The starting design is a 118-residue nanobody that rests its CDR2 and CDR3 loops against an OmpR/PhoB-type domain-containing protein from Erysipelotrichaceae. All structures and binding outcomes here are computed, and none is measured.

Target: MNQNLENAIVLQDGLFYDPDLEEIVFNEKKLPLTFSQQKVVRTLLDQKGAVVNRKALMQELWQTDTYISEGSLTTCVSRLRSRLKNLGMPDPIRTKKGIGYYIP

Starting design: EVQLVESGGGLVQPGGSLRLSCAASGYTVSTYINGWYRQAPGKGREFVAAIDIDGSTKYADSVKGRFTISRDNSKNTVYLQMNSLRAEDTAVYYCAARDLDDLDRVYWGQGTQVTVSS

Numbering is sequential along each chain, not by an antibody scheme. In CDR2, Asp52 hydrogen-bonds to target Ser69 and Ser72, and Lys58 lies against target Tyr67. In CDR3, Arg98 hydrogen-bonds to target Thr66, Asp101 pairs with target Arg79, and Leu100, Leu103 and Asp104 meet mostly helical surface. Each trial makes replacements in the reference, the best binder so far.

## Trial 1: Position 101

Asp101→Tyr, when placed in the reference, shifts predicted binding unfavorably. The aspartate rests on target Thr34 and forms a salt bridge with Arg79. Tyrosine lacks the negative charge, which may be why the variant has no reliable pose. Asp101 stays.

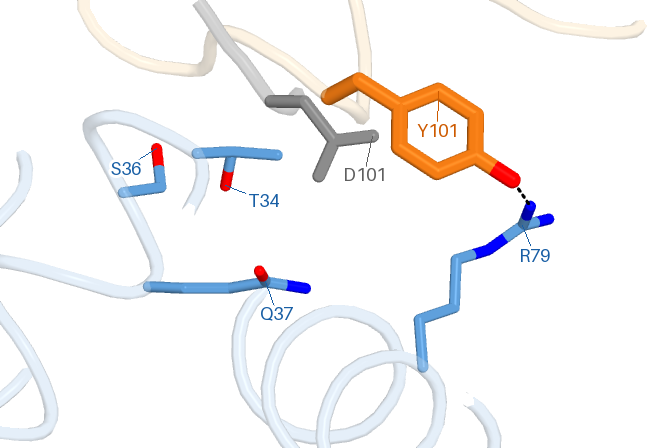
Asp101→Tyr, with the old side chain gray, the new one orange, and target Thr34, Ser36, Gln37 and Arg79 blue. Each close-up shows one of several predicted models, with close polar atoms joined by dashes; a bond that most other predictions lack is treated as absent in the text.

## Trial 2: Positions 32 and 103

Introduced together, Tyr32→Phe and Leu103→Asp severely compromise predicted affinity. Tyr32 makes no consistent contact, whereas Leu103 sits against target Leu61 and Ile68. The variant cannot be placed with confidence. A carboxylate beside hydrophobic side chains is the likelier cause, though neither replacement is tested alone.

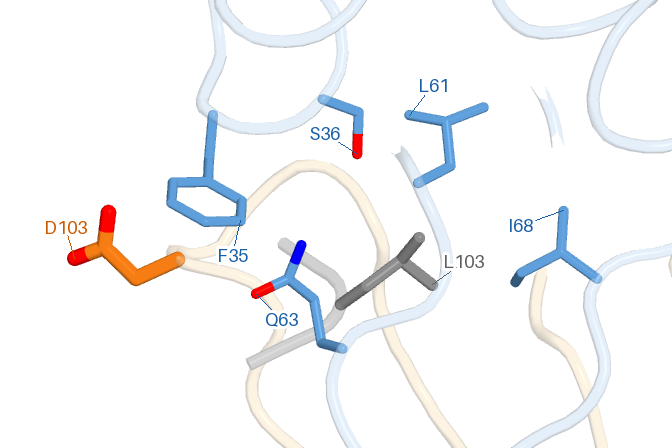
Leu103→Asp, overlaid on the earlier pose, near target Leu61 and Ile68.

## Trial 3: Positions 52, 56 and 103

In the model, the variant with Asp52→Trp, Ser56→Phe and Leu103→Arg seems to bind far less strongly than the reference. Bulky rings replace small polar groups beside target Ser69, and a charge replaces the leucine facing target Leu61 and Ile68. No clear pose emerges, and any of these changes could be responsible.

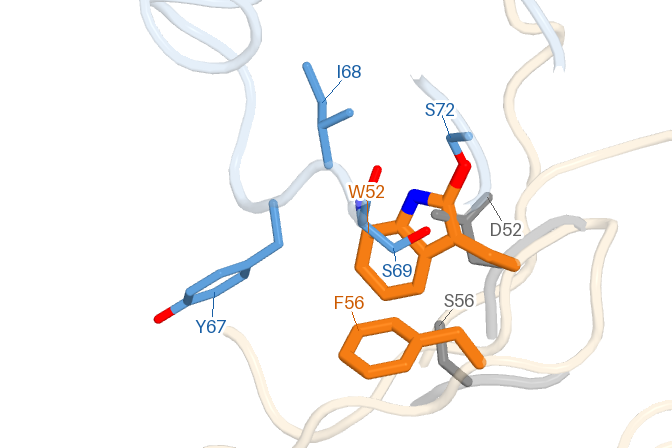
Asp52→Trp and Ser56→Phe beside target Tyr67, Ile68, Ser69 and Ser72.

## Trial 4: Position 53

The short version for Ile53→Leu: better predicted binding. Isoleucine only grazes target Arg79, and leucine grazes both Ser72 and Arg79. Moving the branch point away from the backbone may ease the loop's fit, but such light contacts do not explain the gain. This variant becomes the reference.

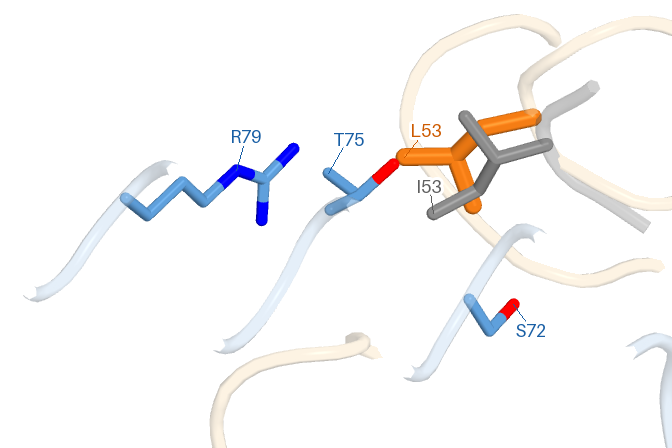
Ile53→Leu near target Ser72, Thr75 and Arg79.

## Trial 5: Position 100

Computed for Leu100→Ala: much weaker binding. Leucine nestles against Ser72, Thr75 and Cys76 on a target helix, while its backbone hydrogen-bonds to target Ser36. Alanine keeps the same backbone groups, yet the pose becomes uncertain, suggesting that the side chain's packing matters.

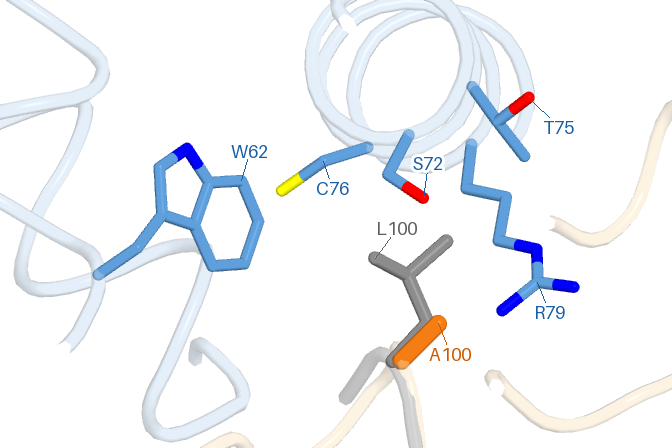
Leu100→Ala, overlaid on the earlier pose, with target Ser72, Thr75 and Cys76.

## Trial 6: Positions 56 and 100

Placed in the reference, Ser56→Asn and Leu100→His shift predicted binding very unfavorably. Ser56 only brushes target Ser69, so suspicion falls on position 100, where a flat, polar ring may fit the target helix poorly. With paired replacements and no dependable pose, that remains an inference.

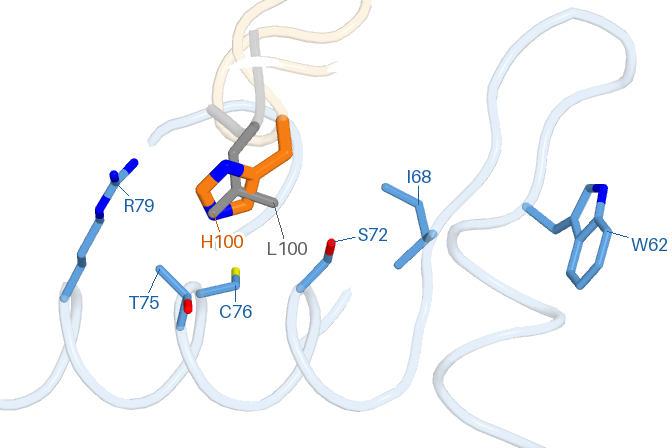
Leu100→His near target Trp62, Ser72, Thr75 and Cys76.

## Trial 7: Positions 52 and 101

Introduced into the binder, Asp52→Lys and Asp101→Leu give a badly compromised predicted affinity. In the reference, Asp52 hydrogen-bonds to target Ser69 and Ser72, and Asp101 combines its salt bridge with backbone bonds to target Phe35 and Ser36. Lysine reverses one charge and leucine removes the other. Either could account for the unresolved pose.

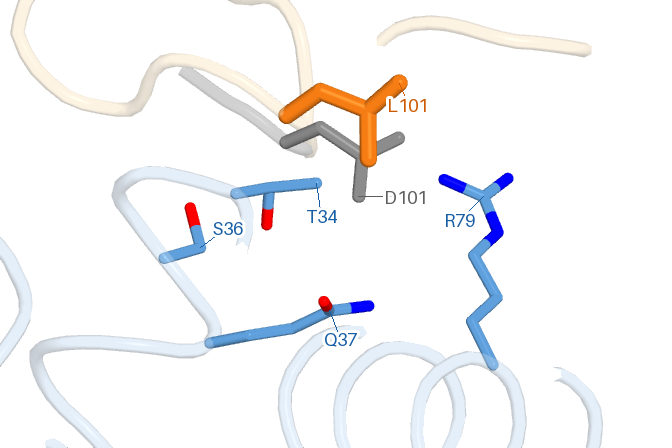
Asp101→Leu, overlaid on the earlier pose, with target Thr34, Ser36 and Arg79.

## Trial 8: Positions 101, 102 and 104

The variant with Asp101→Tyr, Asp102→Glu and Asp104→Gly appears, by prediction, to bind far less strongly than the reference. Its placement is uncertain. The tyrosine is already unfavorable in trial 1, and glycine also removes the side chain lying on target Phe35, perhaps loosening the loop. Asp102 only skims target Phe35 and Ser36, and its share is unknown.

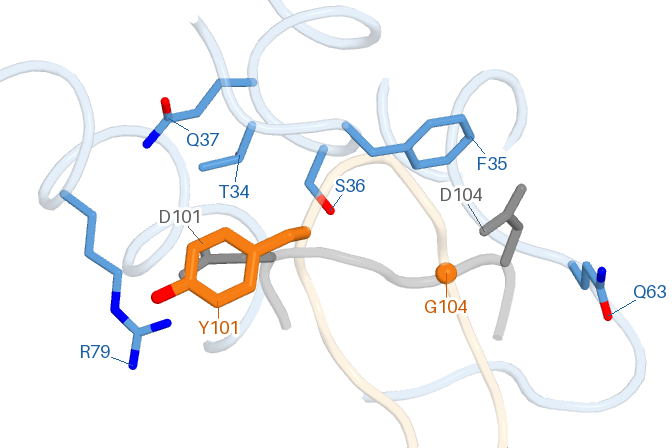
Asp101→Tyr and Asp104→Gly, overlaid on the earlier pose, near target Thr34, Phe35 and Arg79.

## Trial 9: Positions 52 and 56

In short, Asp52→Asn with Ser56→Arg is expected to bind better. Asn52 keeps a hydrogen bond to target Ser72, bonds to the backbone of Tyr67 and Ser69, and lies along Tyr67, Ile68 and Ser69. An amide can donate as well as accept hydrogen bonds, which plausibly suits this loop backbone.

Arg56 rests on target Ser69, which the serine hardly reaches. Elsewhere, binder Tyr37 and Asp54 gain hydrogen bonds to the backbone of target Asp65 and Gly71, respectively. This trial cannot divide the credit, and both replacements join Leu53 in the reference.

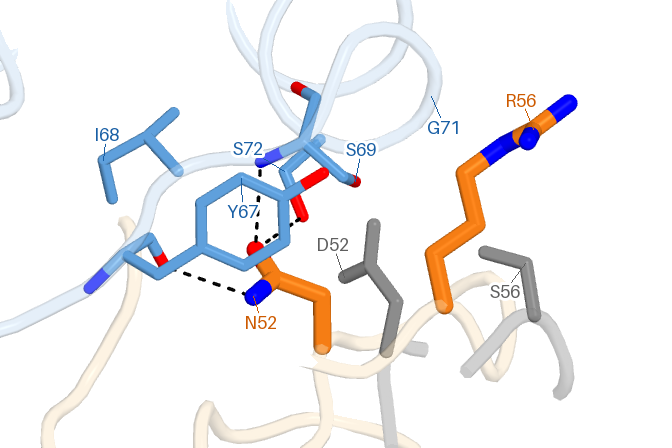
Asp52→Asn and Ser56→Arg with target Tyr67, Ile68, Ser69, Gly71 and Ser72.

## Trial 10: Position 33

Computed for Ile33→Thr: far weaker binding. This CDR1 isoleucine makes only glancing contact with target Thr66, Tyr67 and Ile68, yet threonine leaves no trustworthy pose. The contacts do not explain so large a loss, though the bigger, nonpolar side chain may support the neighboring binder loops.

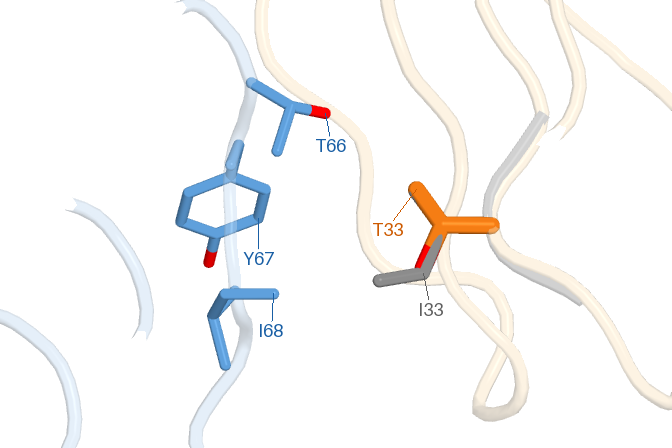
Ile33→Thr, overlaid on the earlier pose, beside target Thr66, Tyr67 and Ile68.

## Trial 11: Positions 98 and 103

Arg98→Gln and Leu103→Arg, placed in the reference, shift predicted binding sharply for the worse. Arg98 now forms a salt bridge with target Asp65, which neutral glutamine cannot do. Arginine at 103 again puts a charge where the reference meets target Leu61 and Ile68. The pose is unresolved, and both changes may contribute.

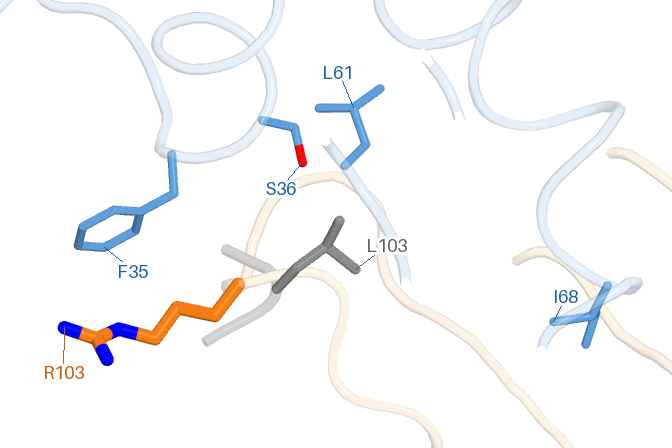
Leu103→Arg near target Phe35, Ser36, Leu61 and Ile68.

## Trial 12: Positions 52 and 98

Once introduced, Asn52→Tyr and Arg98→Lys greatly compromise modelled affinity. No convincing pose remains. Tyrosine may be too large for the asparagine's place along the target loop, and lysine, though still positive, may reach target Asp65 and Thr66 less well. Their effects cannot be separated.

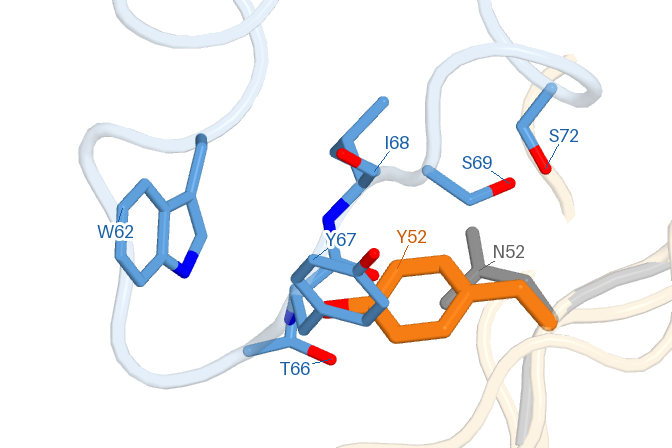
Asn52→Tyr, overlaid on the earlier pose, with target Tyr67, Ile68, Ser69 and Ser72.

## Trial 13: Position 58

It seems from the prediction that the Lys58→Arg variant binds far less strongly than the reference. Lysine lies against target Trp62 and Tyr67. Arginine keeps only Tyr67, and binder Asn52 loses its own packing on that residue. Since charge is conserved, shape may matter, but these modest changes do not fully explain the drop.

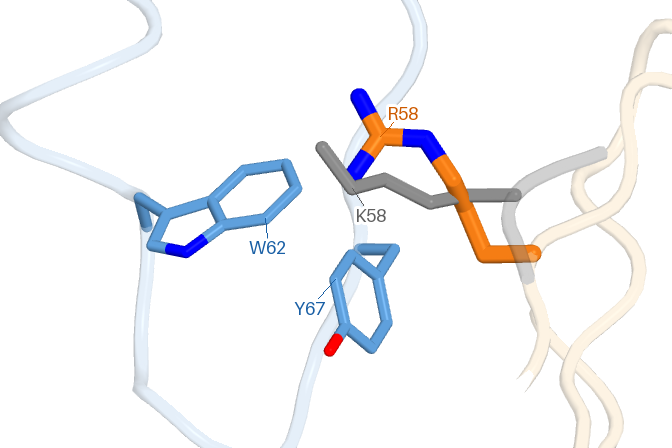
Lys58→Arg beside target Trp62 and Tyr67.

## Trial 14: Position 54

The short version for Asp54→Gln: much worse predicted binding. Asp54 hydrogen-bonds to target Ser69 and the backbone of Gly71, where a helix begins. A short carboxylate often suits the exposed backbone amides at such a site. Glutamine is longer and neutral, which may explain why its variant has no well-defined pose.

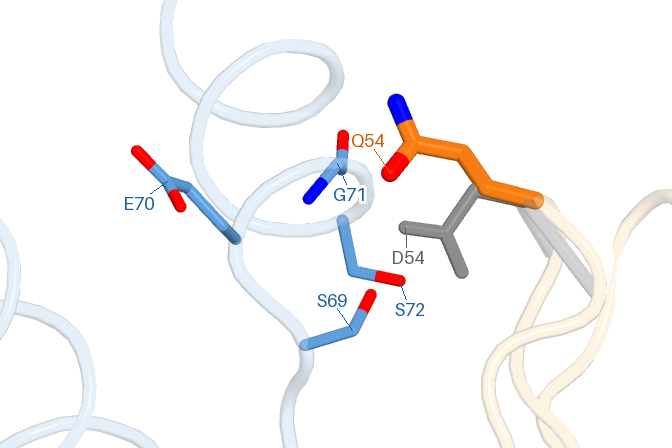
Asp54→Gln, overlaid on the earlier pose, with target Ser69, Glu70, Gly71 and Ser72.

## Trial 15: Position 52

Computed for Asn52→Asp: weaker binding. Aspartate hydrogen-bonds to target Ser69 and the backbone of Ser72, but gives up the asparagine's bonds to the loop backbone. Binder Tyr37 also loses its bond to target Asp65, and binder Asp54 its bonds to target Ser69 and Gly71. Because Arg56 is retained, this reversal isolates a benefit of Asn52, which stays.

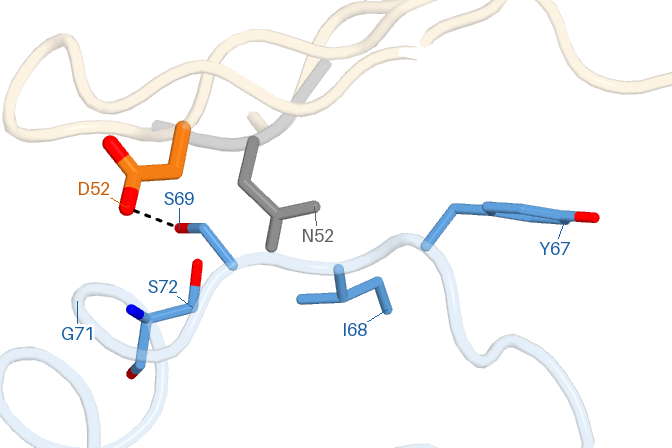
Asn52→Asp near target Tyr67, Ser69, Gly71 and Ser72.

## Trial 16: Position 100

Leu100→Asp, when placed in the reference, shifts computed binding very unfavorably. The leucine's fit against target Ser72, Thr75 and Cys76 gives way to an uncertain pose. Aspartate is shorter and costly to withdraw from water. Together with the alanine result, this suggests a need for nonpolar bulk.

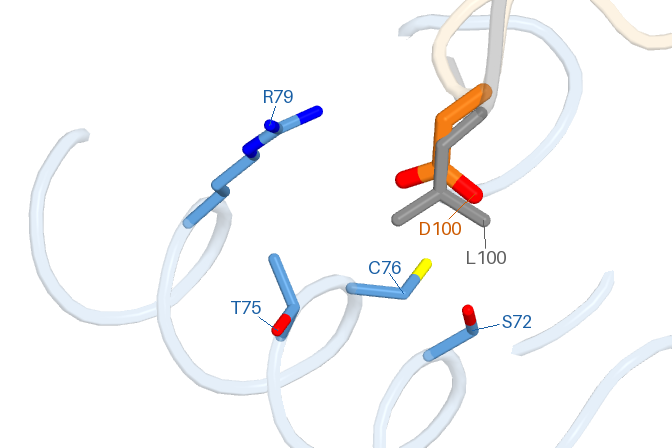
Leu100→Asp, overlaid on the earlier pose, with target Ser72, Thr75, Cys76 and Arg79.

## Trial 17: Positions 56, 58 and 102

Introduced into the binder, Arg56→Pro, Lys58→Ala and Asp102→Arg give an improved predicted affinity. Pro56 maintains contact with target Ser69, Ala58 keeps target Tyr67 but not Trp62, and Arg102, like the aspartate, only skims target Phe35 and Ser36. Binder Asn52 loses its packing on target Tyr67.

The same contacts disappear in trial 13 with the opposite outcome, so they cannot explain this result. Proline may stiffen CDR2, but no replacement is isolated. All three are carried forward.

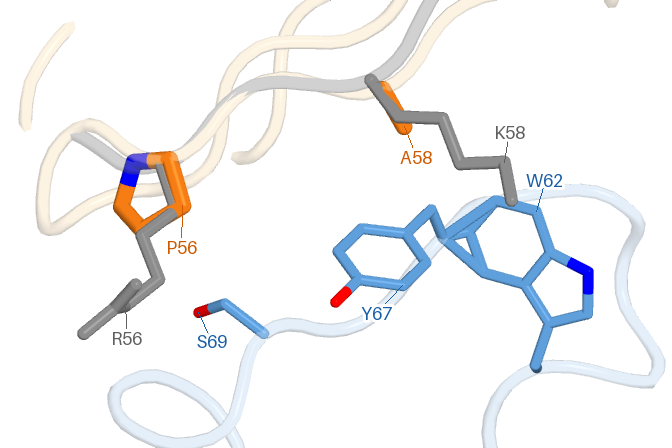
Lys58→Ala and Arg56→Pro with target Trp62, Tyr67 and Ser69.

## What the predictions favor

The trial 17 design is the best overall, differing from the start by Asp52→Asn, Ile53→Leu, Ser56→Pro, Lys58→Ala and Asp102→Arg. It is predicted to bind far better than the starting design, with moderate confidence in the modelled interface.

Final design: EVQLVESGGGLVQPGGSLRLSCAASGYTVSTYINGWYRQAPGKGREFVAAINLDGPTAYADSVKGRFTISRDNSKNTVYLQMNSLRAEDTAVYYCAARDLDRLDRVYWGQGTQVTVSS

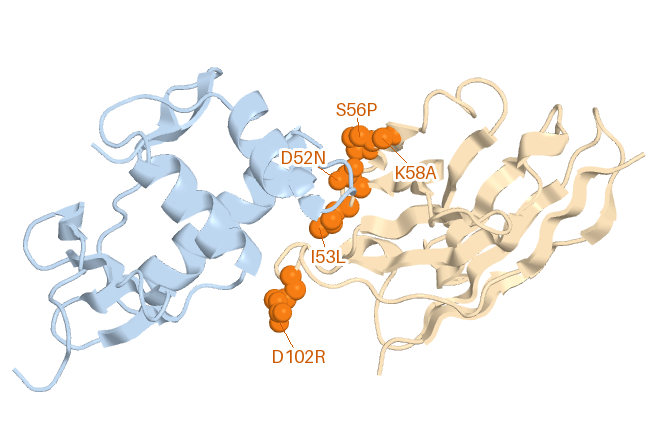
The final complex, with the target pale blue, the binder pale orange, and side chains that differ from the start as orange spheres.

In CDR3, the predictions favor leucine at 100 against target Ser72, Thr75 and Cys76, and aspartate at 101 opposite target Arg79. They also appear to favor leucine at 103 on target Leu61 and Ile68, arginine at 98 beside target Asp65 and Thr66, and aspartate at 104 on target Phe35, although that evidence comes only from combined replacements.

Along the target stretch from Asp65 to Ser72, they favor short polar side chains that reach the backbone, namely binder Asn52 and Asp54. Binder Ile33 adds packing on target Thr66, and framework Tyr37 hydrogen-bonds to target Asp65. Leucine is preferred to isoleucine at binder position 53, while 56, 58 and 102 accept quite different side chains, at least in combination.

The binder changes to avoid are a small or polar residue at 100, loss of the acid at 54 or 101, threonine at 33 and arginine at 58, and probably also a charge at 103 or a bulky side chain at 52.